# A nanobody against a STAS/SEC14 domain protein

A lysine projects from one of the target's helices, its positive charge directly beside an aspartate. Nearby, a second helix offers hydrophobic side chains mixed with further charges. This mostly helical site belongs to a STAS/SEC14 domain-containing protein from a Bacillota bacterium, and the binder is a nanobody.

Target: MEIKTLTHKGKELLYLDFSYGDMLDKKQEVLNLIEEAKSYIAKQAPNSLLTLTNVTGLRFSMELVNTIKDFSLHNQPYVKAAAIVGIAGIQKVAYDAVIKLTKRNIPLFPSVEEAMDWLVEQ

Starting nanobody: QVQLVESGGGLVQAGGSLRLSCAASGFTSDDYVVHWYRQAPGKEREWVAAIIDDDSNIHYADSVKGRFTISRDNAKNTVYLQMNSLKPEDTAVYYCNVLALDEGGDIVEYWGQGTQVTVSS

The predicted pose of the binder on its target:
Amino acid sequence: MEIKTLTHKGKELLYLDFSYGDMLDKKQEVLNLIEEAKSYIAKQAPNSLLTLTNVTGLRFSMELVNTIKDFSLHNQPYVKAAAIVGIAGIQKVAYDAVIKLTKRNIPLFPSVEEAMDWLVEQ
Amino acid sequence: QVQLVESGGGLVQAGGSLRLSCAASGFTSDDYVVHWYRQAPGKEREWVAAIIDDDSNIHYADSVKGRFTISRDNAKNTVYLQMNSLKPEDTAVYYCNVLALDEGGDIVEYWGQGTQVTVSS
């Protein structure tokens, strides 16, 4: 799990890699990355970021649903466009519930490359 | 005061049908999301179905897809789980679960007491 910047087709993307993280047995590692991401994002210009969040293989827990909601709301003023990859199975149900309740619209993509291609056109 | 009341469980022969109800009260709006879970003896609770919106954004576990239908009647604040072609492995306590926002904007989870479904071979 890590945060890094990527360059794709001449544009800078913020890559939030939560892949294979564990909200059940290692939730503090996930919380630490969220706080690192919040701190980095808060230093950026408003409406400047293209963000890609990778949750492939992330073990999800409803215990952290409000932490994720608050993370999304924290980032919103800084983000021009956001994309998510790695939602599958039961994670899709949780994702749809959060989108419904918070009235957010963050598109899902089947792969990192497709998400990056979409992001650089925004 | 938020309350969830499940009903409609019982004993049924394999191949039979049951309709479960989850009556919700005490919510301040219709903006809540309903799931059904089930728990067989000695097993972890497993997700069965979800209805995010009225007639759209509905999800089923693979084990019940094509046999179970979830629906919602907002006038009655009630969600239904129509269970057809029941199998002995569907035997479990079925729980209604609701996600909603509280006054502070936090997502809050509510659980019903459960209703027993027993499918005999």
């Amino acid at each position: 799990m890590e945060i890094k910047t990527l360059t794709h087709k001449g544009k800078e993307l913020l890559y939030l890699d939560f892949s294979y993280g564990d909200m059940l047995d290692k939730k503090q590692e996930v919380l630490n990355l969220i706080e690192e991401a919040k701190s980095y994002i808060a230093k950026q210009a408003p409406n400047s970021l293209l963000t890609l969040t990778n949750v492939t293989g992330l073990r999800f827990s409803m215990e952290l649903v409000n932490t994720i909601k608050d993370f999304s709301l924290h980032n919103q003023p800084y983000v021009k466009a956001a994309a998510i990859v790695g939602i599958a199975g039961i994670q899709k149900v949780a994702y749809d519930a959060v989108i419904k309740l918070t009235k957010r619209n963050i598109p899902l993509f089947p792969s990192v490359e497709e998400a990056m291609d979409w992001l650089v056109e925004q | 005061q938020v309350q969830l009341v499940e009903s409609g469980g019982g004993l049924v022969q394999a191949g039979g049908s049951l309709r479960l109800s989850c009556a919700a009260s005490g919510f301040t709006s219709d903006d809540y999301v309903v799931h059904w879970y089930r728990q067989a003896p000695g097993k972890e609770r497993e997700w069965v179905a979800a209805i995010i919106d009225d007639d759209s954004n509905i999800h089923y576990a693979d084990s019940v897809k094509g046999r179970f239908t979830i629906s919602r009647d907002n006038a009655k604040n009630t969600v239904y789980l129509q269970m057809n072609s029941l199998k002995p492995e569907d035997t479990a306590v079925y729980y209604c679960n609701v996600l909603a926002l509280d006054e502070g904007g936090d997502i809050v989870e509510y659980w019903g007491q459960g209703t027993q479904v027993t499918v005999s071979s």

Numbering is sequential along each chain, rather than by an antibody scheme. All structures and effects here come from comparing computed models, not from measurement. Each round modifies the best design so far and is judged against it.

## Round 1: I52F/L99D

Binder I52, in CDR2, rests against target D96, A97 and K100, while L99, in CDR3, meets target M62. The changes are predicted to weaken binding greatly. No reliable pose emerges, so blame is uncertain: the ring may crowd the helix, or the charge may suit methionine poorly.

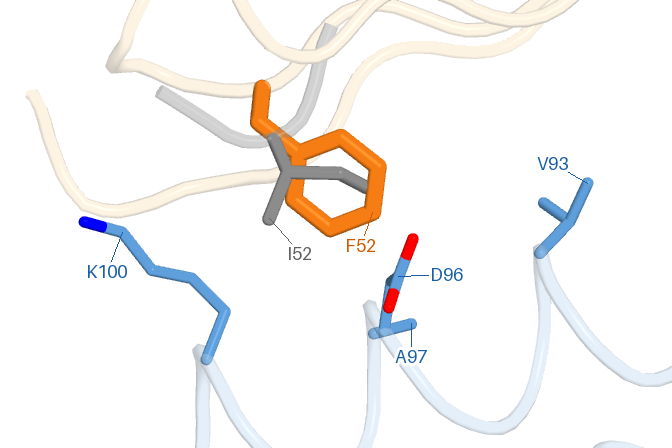
I52F near target V93, D96, A97 and K100, with the old side chain gray, the new one orange and target residues blue. Only one of the repeated predictions is pictured each time, with dashes for its possible hydrogen bonds; only those that persist from model to model count as bonds in the text.

## Round 2: H35I/I107L

In CDR1, binder H35 grazes target V93. In CDR3, I107 contacts target V65, K69 and L101, with a backbone hydrogen bond to N66. This pair is predicted to strengthen binding, and both changes are carried forward.

I35 still only grazes V93. L107 keeps the hydrogen bond and lies against target V98 and L101, while binder E109 replaces L99 against M62. Leucine may fit this hydrophobic patch better, though neither change is tested alone.

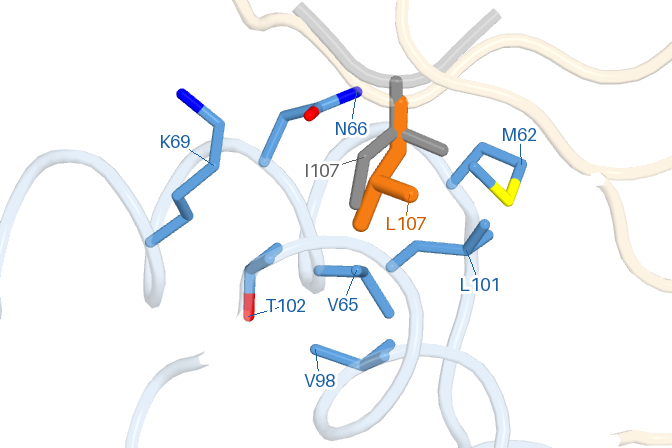
I107L among target V65, N66, K69, V98 and L101.

## Round 3: D106K/L107N

Binder D106, in CDR3, touches target N66 and forms a salt bridge with K69, close to the like-charged D70. L107 occupies the hydrophobic patch. The replacements are predicted to weaken binding sharply.

K106 finds no lasting partner, N107 moves to K69, and binder G105 loses its backbone hydrogen bond to that lysine. Losing both charge pairing and hydrophobic contact probably loosens the loop.

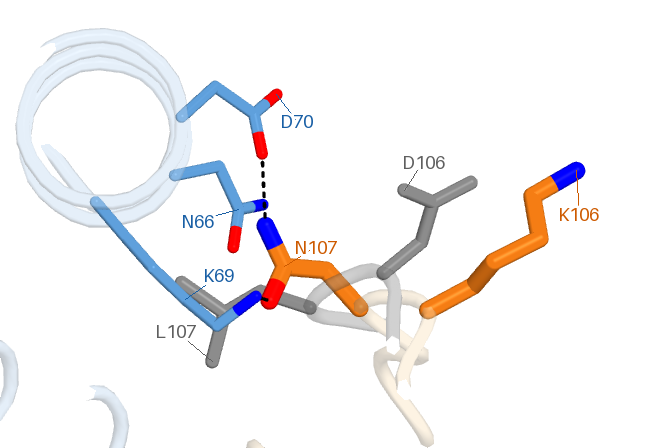
L107N/D106K near target N66, K69 and D70, with the old binder laid onto the new pose.

## Round 4: L107T/V108I

Binder L107 contacts target V98 and L101; its neighbor V108 only brushes M62. Predicted binding weakens greatly, and the complex cannot be modelled with confidence. Threonine may be too short and polar for the patch.

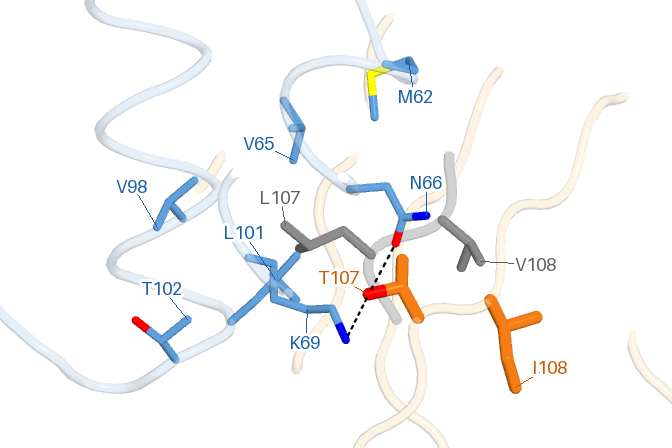
L107T/V108I near target M62, N66, V98 and L101.

## Round 5: L101G/D106I

The binder's L101, in CDR3, lies against the target's own L101 and T102, while D106 pairs with K69. These changes are predicted to weaken binding. G101 and I106 make only faint contact, and binder E109 leaves M62. Lost nonpolar surface and the missing salt bridge could each contribute.

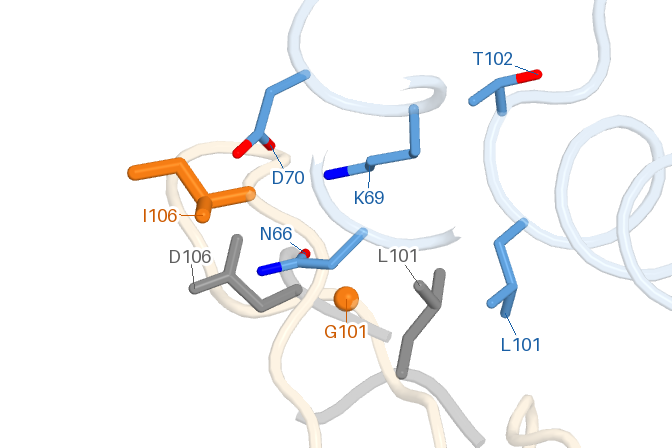
D106I/L101G near target N66, K69, D70, L101 and T102.

## Round 6: A50V/D106S

Binder A50, in CDR2, sits just within reach of target V93, and D106 bridges to K69. The model predicts much weaker binding. V50 meets V93 more fully, but S106 only skims N66 and K69. The added contact apparently cannot make up for the lost charge pair.

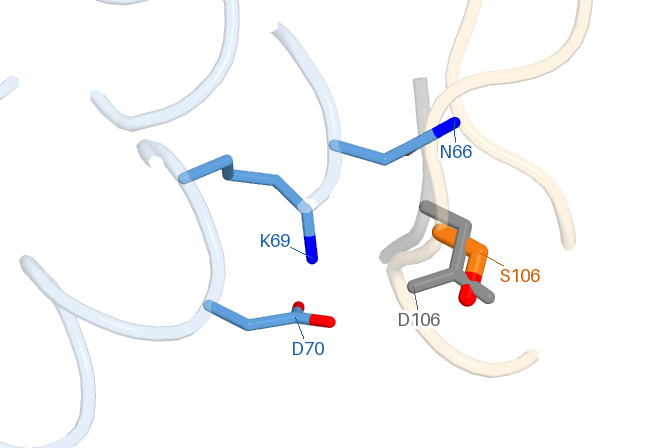
D106S beside target N66, K69 and D70.

## Round 7: D31N/D53T

Binder D31, in CDR1, forms salt bridges with target K100 and K103; D53, in CDR2, also pairs with K100. Together the changes are predicted to weaken binding substantially. N31 touches target L101, and T53 scarcely reaches K100. The bridges disappear, but the cost may instead reflect how poorly these particular replacements fit.

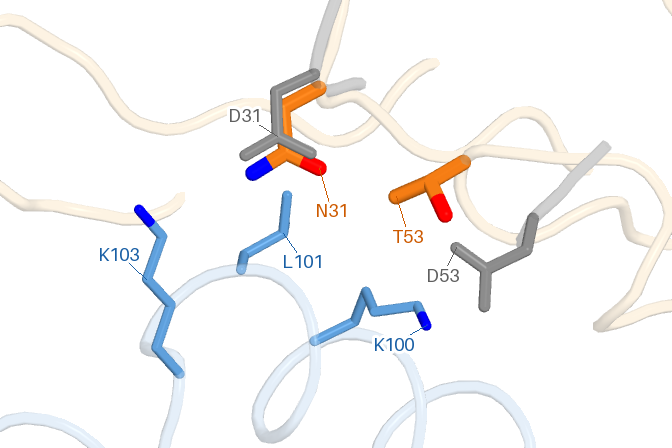
D31N/D53T near target K100, L101 and K103.

## Round 8: L99R/L101F

Binder L99 lightly touches target M62, A97 and L101, and binder L101 meets target L101 and T102. A large weakening of binding is predicted, with no dependable pose. A charge in nonpolar surroundings or an ill-fitting ring could be responsible.

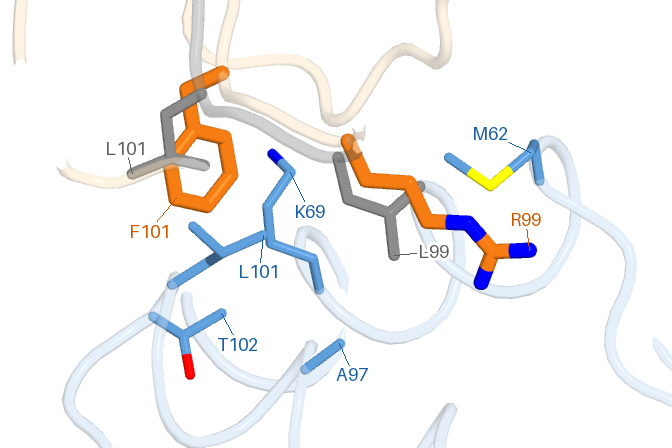
L101F/L99R near target M62, A97, L101 and T102.

## Round 9: L107P/V108G

Binder L107 supplies hydrophobic contact and the backbone bond to target N66, while V108 grazes M62. This pair is predicted to weaken binding severely.

The pose shifts: P107 lies against target K69 and D70, G108 skims N66 and K69, and binder G105 and D106 lose their bonds to K69. Proline lacks a backbone NH and glycine adds flexibility, so the loop's shape is probably disturbed.

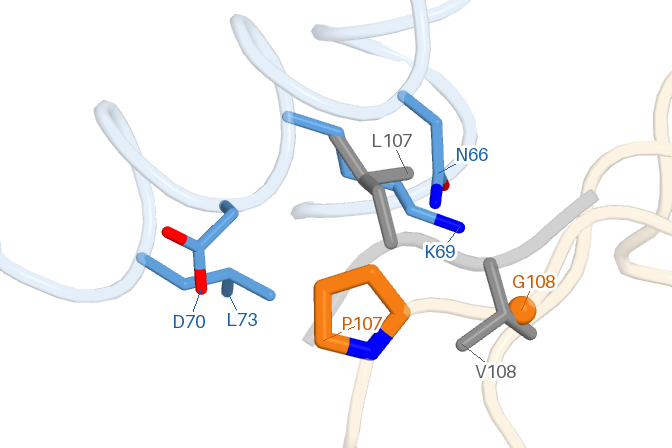
L107P/V108G near target N66, K69, D70 and L73, with the old binder laid onto the new pose.

## Round 10: D53Q/L99W

Binder D53 pairs with target K100, and L99 lightly touches M62, A97 and L101. Predicted binding is essentially unchanged, and neither change is kept.

Q53 rests against K100, while W99 spreads across target F60, M62, I90, V93, A94 and A97. Binder D31 loses its bridge to K103. Gains and losses may cancel; broader contact alone does not ensure improvement.

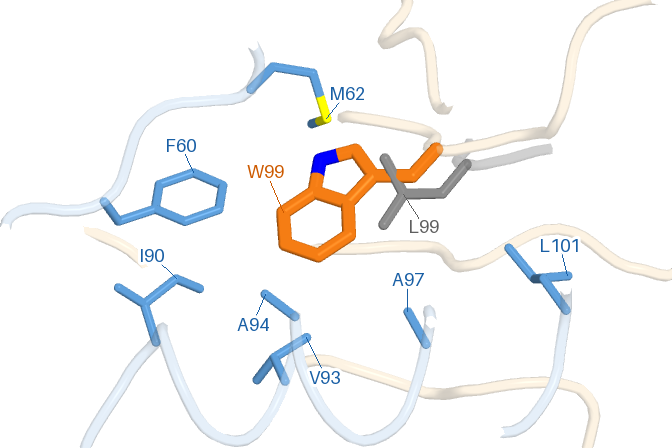
L99W among target F60, M62, I90, V93, A94 and A97.

## Round 11: D53Y/D106Y

These binder aspartates pair with target K100 and K69, respectively. Two tyrosines are predicted to weaken binding greatly. Y53 hydrogen-bonds to the K100 backbone and Y106 to target D70, but both charge pairs vanish, as do binder D31's bridges. The new bonds seem inadequate compensation, perhaps especially at K69.

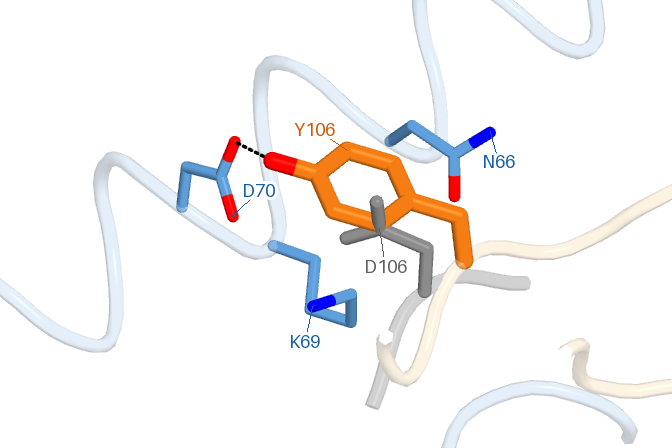
D106Y beside target N66, K69 and D70.

## Round 12: H59S/L101Y

Binder H59, in CDR2, touches target V93 and hydrogen-bonds to D96; binder L101 meets target L101 and T102. Binding is predicted to weaken sharply, and no trustworthy pose results. Serine may fall short of D96, and a ring at binder position 101 is again suspect.

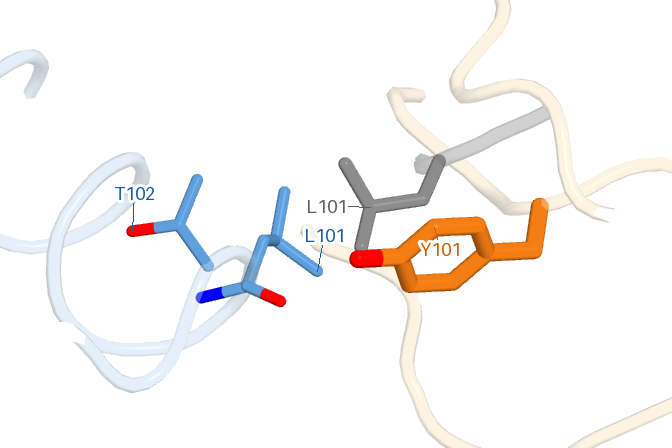
L101Y near target L101 and T102, with the variant laid onto the earlier design's pose.

## Round 13: V33Y/E109V

Binder V33, in CDR1, contacts target A97 and L101, and E109, in CDR3, lies against M62. The changes are predicted to weaken binding. Y33 meets A97 and K100, while V109 has no stable contact. Several other contacts rearrange, so the ring's bulk and the shortened side chain are both possible causes.

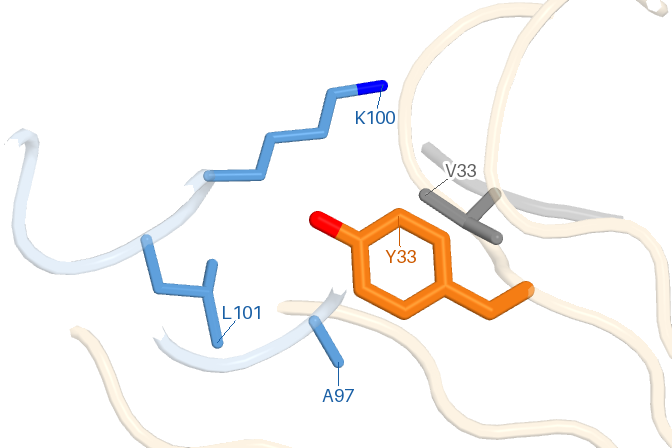
V33Y near target A97, K100 and L101.

## Round 14: D31S/V33Y

Binder D31 bridges to target K100 and K103, and V33 touches A97 and L101. This combination leaves predicted binding about level and is not kept.

S31 hardly reaches K100, and Y33 again meets A97 and K100. D31's bridges therefore look dispensable here. The comparison also points toward E109V in round 13, unless S31 offsets a cost of tyrosine.

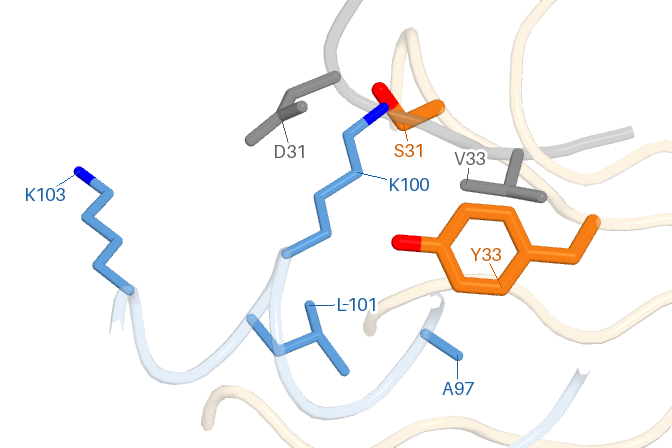
V33Y/D31S near target A97, K100, L101 and K103.

## Round 15: I52L/L107F

Binder I52 contacts target D96, A97 and K100, and L107 contacts V98 and L101. Weaker binding is predicted. L52 loses K100, whereas F107 keeps the N66 bond and extends to target V65, K69 and T102. The contacts do not clearly explain the decline.

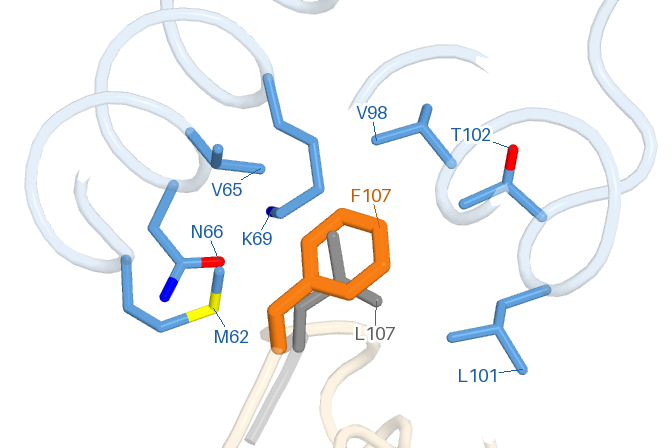
L107F among target V65, N66, K69, V98, L101 and T102.

## Round 16: L99F/D106K

Binder L99 grazes target M62, A97 and L101, while D106 pairs with K69. The pair is predicted to weaken binding. F99 settles against M62, but K106 retains only N66. Putting a positive charge near K69, in place of its partner, is the likelier liability.

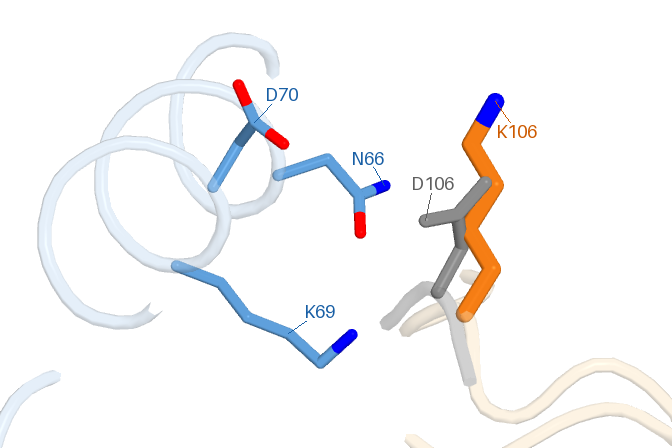
D106K beside target N66, K69 and D70.

## Round 17: D31W/D53Q

Binder D31 bridges to target K100 and K103, and D53 to K100. These changes are predicted to strengthen binding greatly, and both are carried forward.

W31 has no persistent target contact, and Q53 lies against K100. The pose shifts, and binder Y32 takes over from V33 against target A97 and L101, adding a hydrogen bond to A97's backbone. The benefit may come from this rearrangement, although neither change can be credited separately. Given round 7, simply removing the charges is not enough.

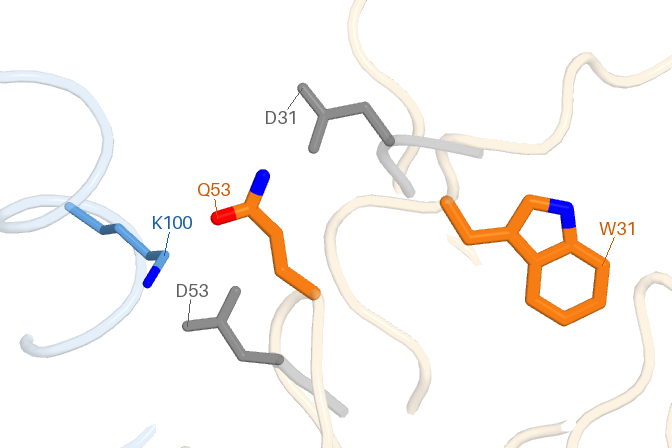
D31W/D53Q near target K100, with the old binder laid onto the new pose.

## Round 18: Q53D/L107I

Binder Q53 rests against target K100; L107 now touches V65 and L101 and still bonds to N66. Restoring the starting residues is predicted to weaken binding.

D53 regains its salt bridge and I107 keeps similar contacts. However, binder W31 replaces Y32 against A97 and L101, and Y32's hydrogen bond is lost. This supports the inference that Y32's placement matters more than the bridge.

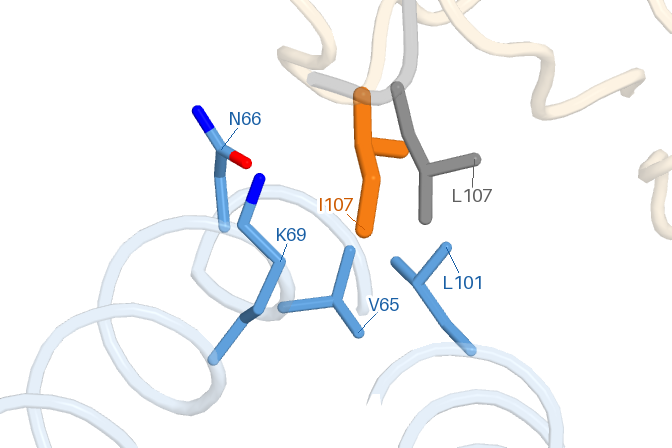
L107I among target V65, N66, K69 and L101.

## What this target wants from a binder

The best design overall comes from round 17 and carries D31W/H35I/D53Q/I107L. Its interface is modelled with confidence, and it is predicted to bind much more strongly than the starting nanobody.

Final nanobody: QVQLVESGGGLVQAGGSLRLSCAASGFTSDWYVVIWYRQAPGKEREWVAAIIQDDSNIHYADSVKGRFTISRDNAKNTVYLQMNSLKPEDTAVYYCNVLALDEGGDLVEYWGQGTQVTVSS

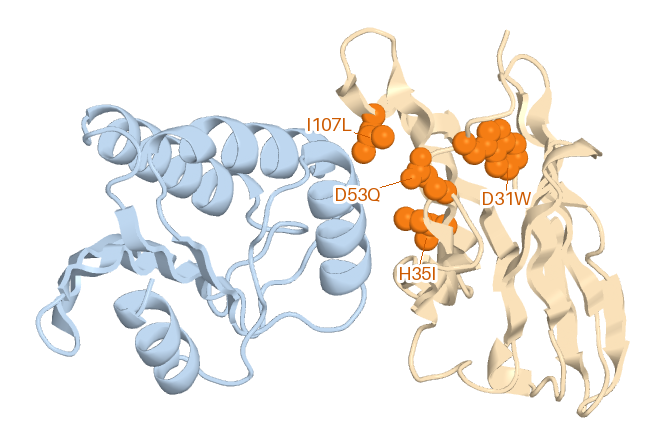
The final complex, with the target pale blue, the binder pale orange and side chains that differ from the start as orange spheres.

In CDR3, the predictions favor aspartate at binder position 106, paired with target K69 despite nearby D70. Leucine is favored at 107 and 101, covering the patch around target V65 and L101, while the backbones of G105 and L107 bond to K69 and N66.

Along the other helix, they favor W31 with neutral Q53, in a pose where binder Y32 bonds to target A97. Binder I52 and H59 cover V93 and D96, framework Y37 and W47 meet I90, and I35 and L99 meet M62. Framework E44 pairs with target R59.

Since changes always came in pairs, the cautions are inferences. The predictions argue against replacing binder D106, placing polar residues or proline at 107, introducing charge at 99, or putting glycine or rings at 101. Salt bridges to target K100 and K103 appear optional, and extra contact is no guarantee of stronger predicted binding.